Student: How can a small helical binder hold a surface where greasy patches lie among many charges?

Tutor: It has to cover the nonpolar side chains while leaving nearby polar groups a partner or access to water. That is the problem on this nucleotidyltransferase domain-containing protein from Candidatus Chrysopegis kryptomonas. All structures and binding effects here are model predictions, with no experiment behind them.

Student: The target is MVRKWKWELYLNSIEKLAIEKLKNELLKIDGVVKVILFGSKVRGDFPRKSSIKSGESDIDILIIIEDLSSKDAVIKCVSEIELEYDIVLSPVIYTLKEYETNLKLKSPFFERIENEGISLL

Our first template, the 64-residue binder we edit, is MRLRDRFSSIEALLEYLKRRRGRRIRELAYRGEYDLAYAYEDTVEQRLEHAREILEEEEREIEA

Folding the sequences together gives this model.
């Protein structure tokens, strides 16, 4: 079961503002079904020995859409948020059918989402 | 401060994003996350195109 956003996240203040804005804008798009954070911002396992000074960890986001008709609008929305804030996003987009199929097959990525993903509503 | 404020031009920003996204694809593939790498790669060009369109439109509106 994917957890709700009430859990603590490893986001700084700018990242929190950006993600809240992204959530609100994505929910205006017909066909957006789920928006789920995962990866290092949820787990907190950042690179400790990285020499990438301006390369902070990406914000990993899973976006589930009803079908492909909403895909372009979602991509545009993500691009707008990334340009408006000092953040880098790593979106992955699946249709609801793909999501449900992967859950039934217990694919490793989707099992990880069920265990650690944080739903943004 | 916005990510784009770190770059002196639209082209510099887009080149940075292209390189960073390429690195992430390779990292995912190295870890065996092939389906995730593929899904991530699927959006890269469209995101670059949208970012360019947004930034160029903003420049036109400022000049207007």
């Amino acid at each position: 079961m994917v957890r709700k956003w009430k859990w603590e996240l490893y986001l700084n203040s700018i990242e929190k503002l950006a993600i809240e804005k992204l959530k609100n804008e994505l929910l205006k798009i017909d066909g957006v079904v789920k928006v789920i954070l995962f990866g290092s911002k949820v787990r907190g396992d950042f690179p400790r020995k990285s020499s990438i000074k301006s390369g902070e960890s990406d914000i990993d986001i899973l976006i589930i859409i009803e079908d492909l008709s909403s895909k372009d609008a979602v991509i545009k929305c993500v691009s707008e948020i990334e340009l408006e804030y000092d953040i880098v996003l790593s979106p992955v987009i699946y249709t609801l059918k793909e999501y449900e199929t992967n859950l039934k097959l217990k694919s490793p990525f989707f099992e990880r989402i069920e265990n650690e993903g944080i739903s943004l509503l | 401060m916005r990510l784009r404020d770190r770059f002196s031009s639209i082209e510099a920003l887009l080149e940075y994003l292209k390189r960073r996204r390429g690195r992430r694809i390779r990292e995912l593939a190295y870890r065996g996350e092939y389906d995730l790498a593929y899904a991530y790669e699927d959006t890269v060009e469209q995101r670059l195109e949208h970012a360019r369109e947004i930034l160029e439109e903003e420049e036109r509106e400022i000049e207007a």

What does T43->W do?

Tutor: Predicted binding is sharply reduced. T43, on the binder's second helix, rests against target I75 and I93. With tryptophan, no reliable complex emerges, suggesting too little room for its rings.

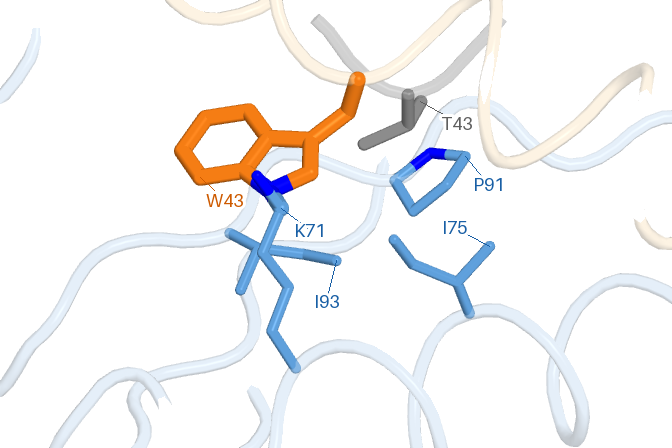
T43->W near target I75 and I93, with the old side chain gray, the new one orange and target residues blue. Dashes in these pictures mark polar contacts in a single prediction; the text counts only contacts that most of the models share.

Student: And R21->Y, on the first helix?

Tutor: It greatly reduces predicted binding. A salt bridge to target E82 becomes a neutral hydrogen bond, and binder R20 loses its bridge to target D58. This acidic stretch probably prefers a positive partner.

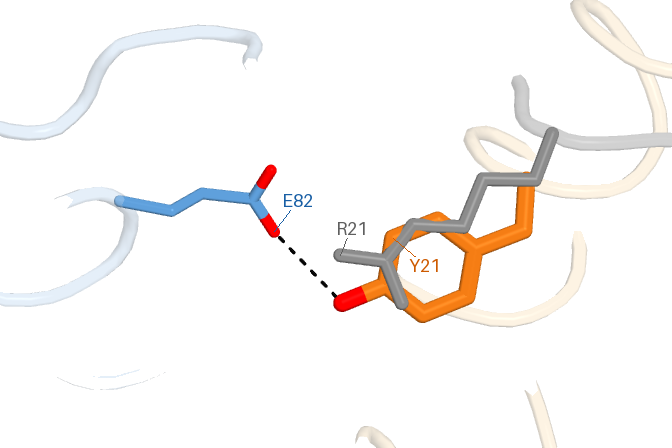
R21->Y beside target E82.

Student: What about R2->H, in the opening loop?

Tutor: Predicted binding is reduced. Histidine still lies against target E84 and adds a hydrogen bond to its backbone, while binder L3 gains contacts. These gains leave the decline unexplained.

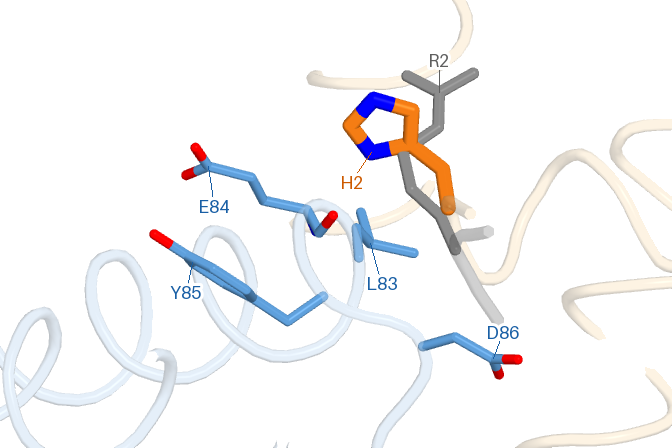
R2->H with target L83 through D86.

Student: How does R47->M fare, on the second helix?

Tutor: Predicted binding is improved, making this design the template. Arginine bridges to target E82 and bonds to the backbone of L89. Methionine gives up both, keeps the packing on target I75 and P91, and adds V78. Binder R21 takes over the L89 bond. A flexible nonpolar chain seems better suited to this greasy recess.

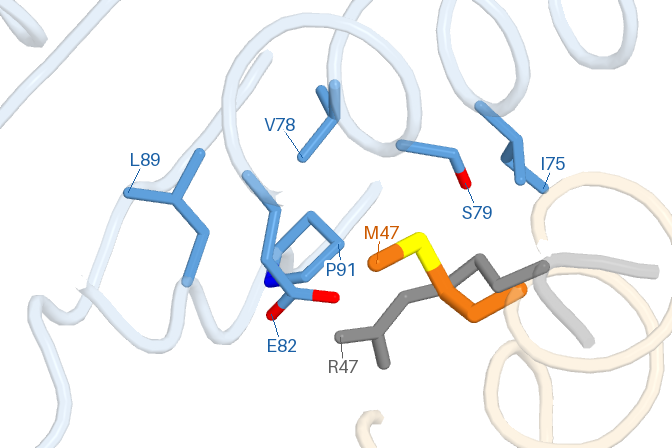
R47->M among target I75, V78, E82 and P91.

Student: Then M47->Y?

Tutor: Here predicted binding is much reduced. Tyrosine lies against target S79 and hydrogen-bonds to E82, but abandons I75, V78 and P91. The rigid ring apparently cannot settle where methionine does.

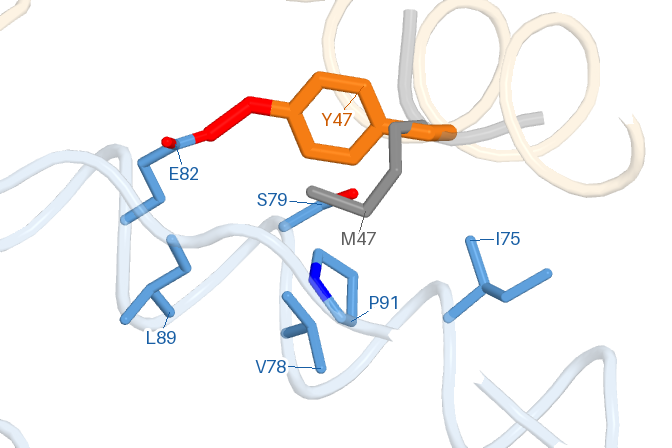
M47->Y with target I75, V78, S79, E82 and P91.

Student: What happens with R6->I/D42->N?

Tutor: The pair reduces predicted binding. Two salt bridges vanish: loop residue R6 to target D86, and second-helix D42 to target K71. Isoleucine finds no lasting partner and asparagine only grazes K71. Either loss could be responsible.

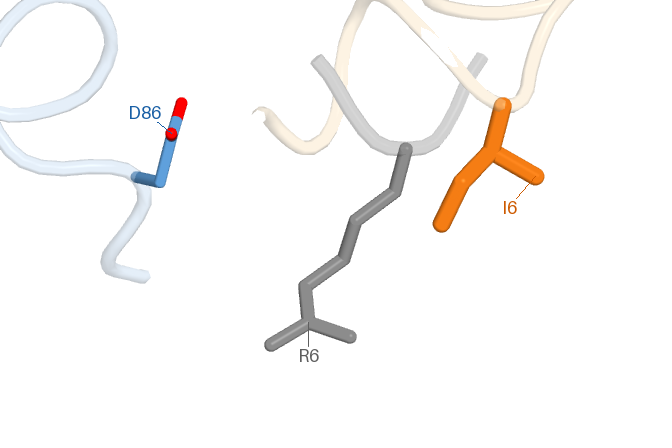
R6->I near target D86.

Student: And L13->I/A39->V?

Tutor: Predicted binding is reduced. Position 13, on the first helix, just brushes target L83 either way. On the second, A39 fits against target V92 and Y94, whereas valine keeps only Y94. Branching may spoil a close fit, though neither edit is tested alone.

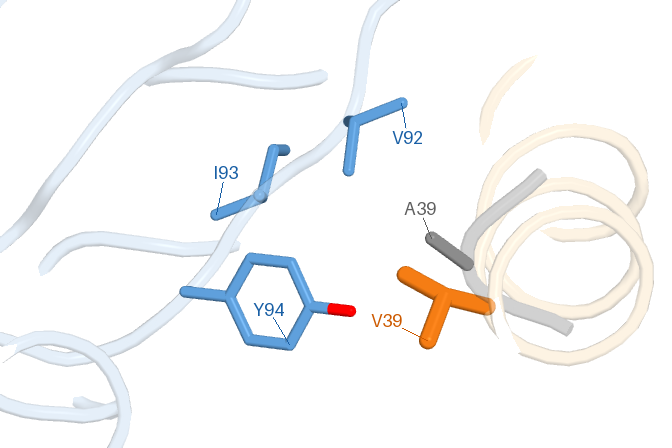
A39->V beside target V92 and Y94.

Student: What comes of L17->F/L36->K?

Tutor: Predicted binding is severely reduced, with no dependable placement of the binder. First-helix L17 only skims target E82 and V88, while second-helix L36 sits on target F38 and F109. Added bulk or a charge against those rings could be the cause.

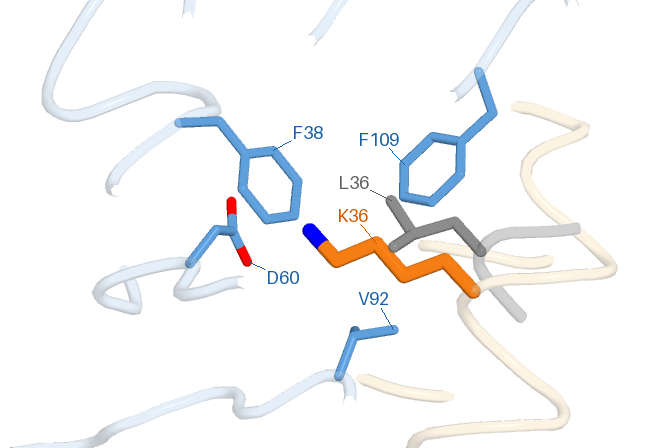
L36->K near target F38, D60 and F109.

Student: What does R21->Y do in the present template?

Tutor: Predicted binding is again greatly reduced. Arginine now holds both target E82 and the L89 backbone, and the tyrosine design yields no trustworthy complex. That strengthens the case for a long, positive side chain here.

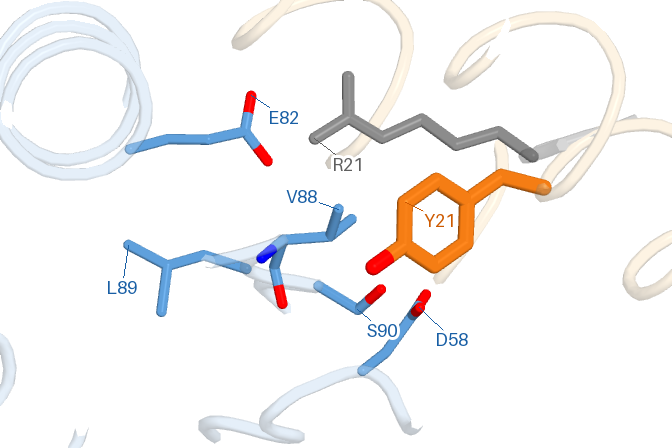
R21->Y laid onto the earlier design's pose, near target E82 and L89.

Student: And R2->F?

Tutor: It leaves predicted binding far reduced. Arginine lies along target E84 and Y85, but phenylalanine hardly reaches D86. Binder L3 also loses its backbone bond to target Y85, and R6 its salt bridge. As with histidine, a ring may be a poor substitute beside these acids.

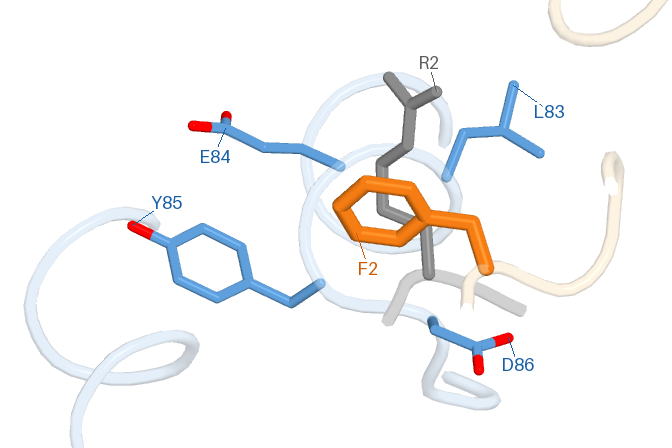
R2->F with target L83 through D86.

Student: How about L3->S/R6->K/I54->V?

Tutor: Together they strongly reduce predicted binding. Serine trades the backbone bond with target Y85 for a hydrogen bond to D86, which lysine fails to hold. Late in the second helix, I54 covers target S79, E80 and L83, while the shorter valine reaches only L83. The blame cannot be divided.

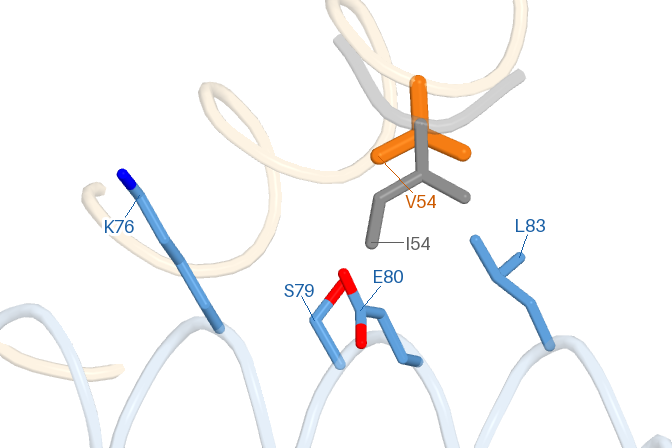
I54->V near target S79, E80 and L83.

Student: What of R20->K/D42->E/I54->R?

Tutor: Predicted binding is drastically reduced, and the binder's position becomes uncertain. The edits alter first-helix contacts around target V88, lengthen the partner of target K71, and put a charge by target L83. Any of these might matter.

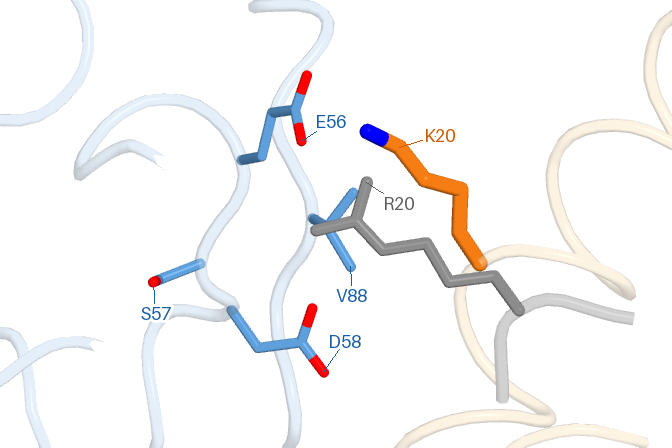
R20->K near target E56, D58 and V88.

Student: And K18->R/L36->Q?

Tutor: This pair improves predicted binding and becomes the template. First-helix position 18 has no lasting target contact either way. Glutamine keeps leucine's packing on target F38 and F109 and adds a hydrogen bond to D60, plausibly satisfying rings and acid together. It is not isolated, however, and the gain comes despite lost contacts in the binder's opening loop.

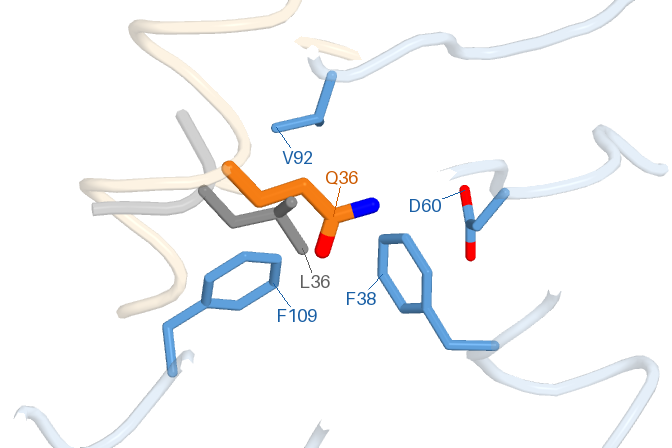
L36->Q with target F38, D60 and F109.

Student: What does A37->L do next door?

Tutor: Predicted binding is heavily reduced. Neither side chain steadily touches the target, yet the binder shifts, losing the bridge to target D58 and the hydrogen bond to D72. The effect is presumably indirect, perhaps through packing between the binder's helices.

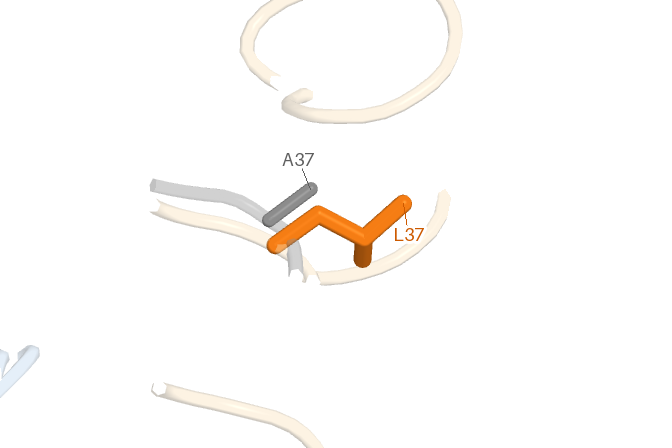
A37->L, with no target residue close enough to draw.

Student: And Y30->E/D35->Q/I54->Y?

Tutor: Predicted binding is improved, so all three enter the template. First-helix position 30 stays out of steady contact. On the second helix, D35 only rests on target F109, while glutamine also packs against F110 and hydrogen-bonds to Y94, N102 and S107. Its longer amide can both donate and accept, which likely helps. Y54 keeps target E80 and L83 but releases S79. The credit belongs to the set.

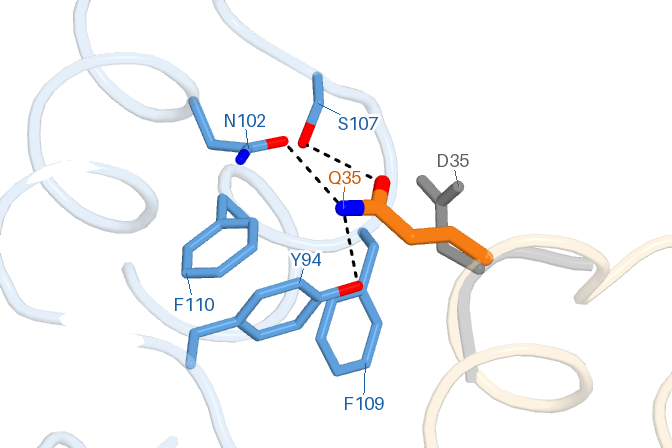
D35->Q among target Y94, N102, S107, F109 and F110.

Student: What about R20->K/Q36->R/A39->I?

Tutor: Predicted binding is reduced by a wide margin. Lysine still rests on target V88. Arginine turns the hydrogen bond with target D60 into a salt bridge, but approaches the positive target R112. Isoleucine, like valine earlier, loses target V92. Repulsion and crowding are both plausible.

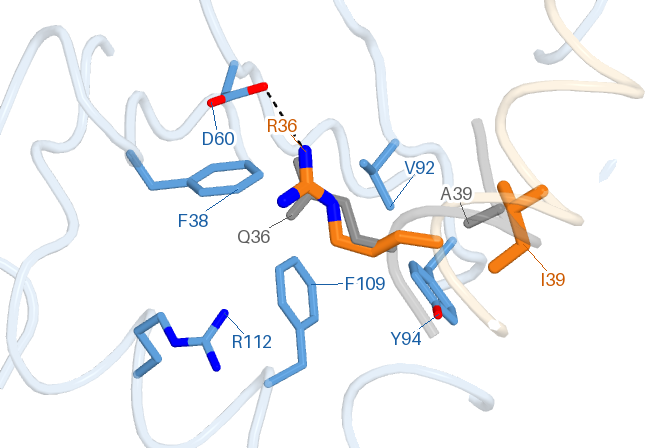
Q36->R/A39->I near target D60, V92, Y94 and R112.

Student: Which design is best overall?

Tutor: The one carrying K18->R/Y30->E/D35->Q/L36->Q/R47->M/I54->Y. Its modelled interface is confident, and predicted binding is greatly improved over the start.

Its sequence is MRLRDRFSSIEALLEYLRRRRGRRIRELAERGEYQQAYAYEDTVEQMLEHAREYLEEEEREIEA

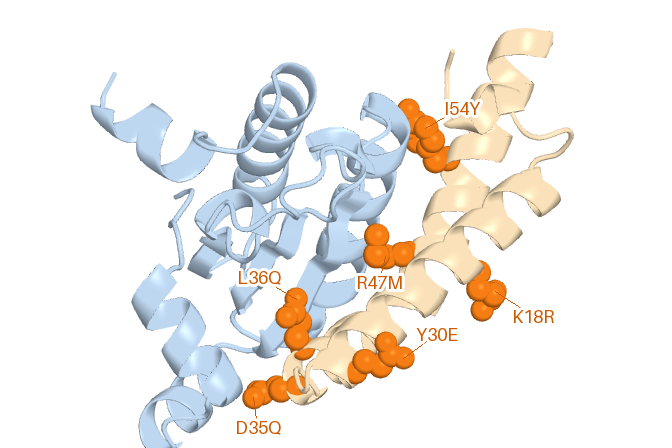
The final complex, with the target pale blue, the binder pale orange and side chains differing from the start as orange spheres.

Student: So what does this target want from a binder?

Tutor: The predictions favor a second helix that matches each patch in size and polarity. Flexible, nonpolar M47 and compact T43 cover target I75 and P91, small A39 meets target V92 and Y94, and Y54 lies over target L83. Neutral amides at binder positions 35 and 36 pack on the target's phenylalanines while hydrogen-bonding to their neighbors.

Around that core, they favor complementary charges: binder R21 with target E82, R24 with D60, R2 with D86, E33 with R112, and D42 with K71. They disfavor aromatic rings at binder positions 2, 21, 43 and 47, and leucine at 37. Positive charge at 36 and branching at 39 also look unfavorable, although that evidence comes only from combined edits.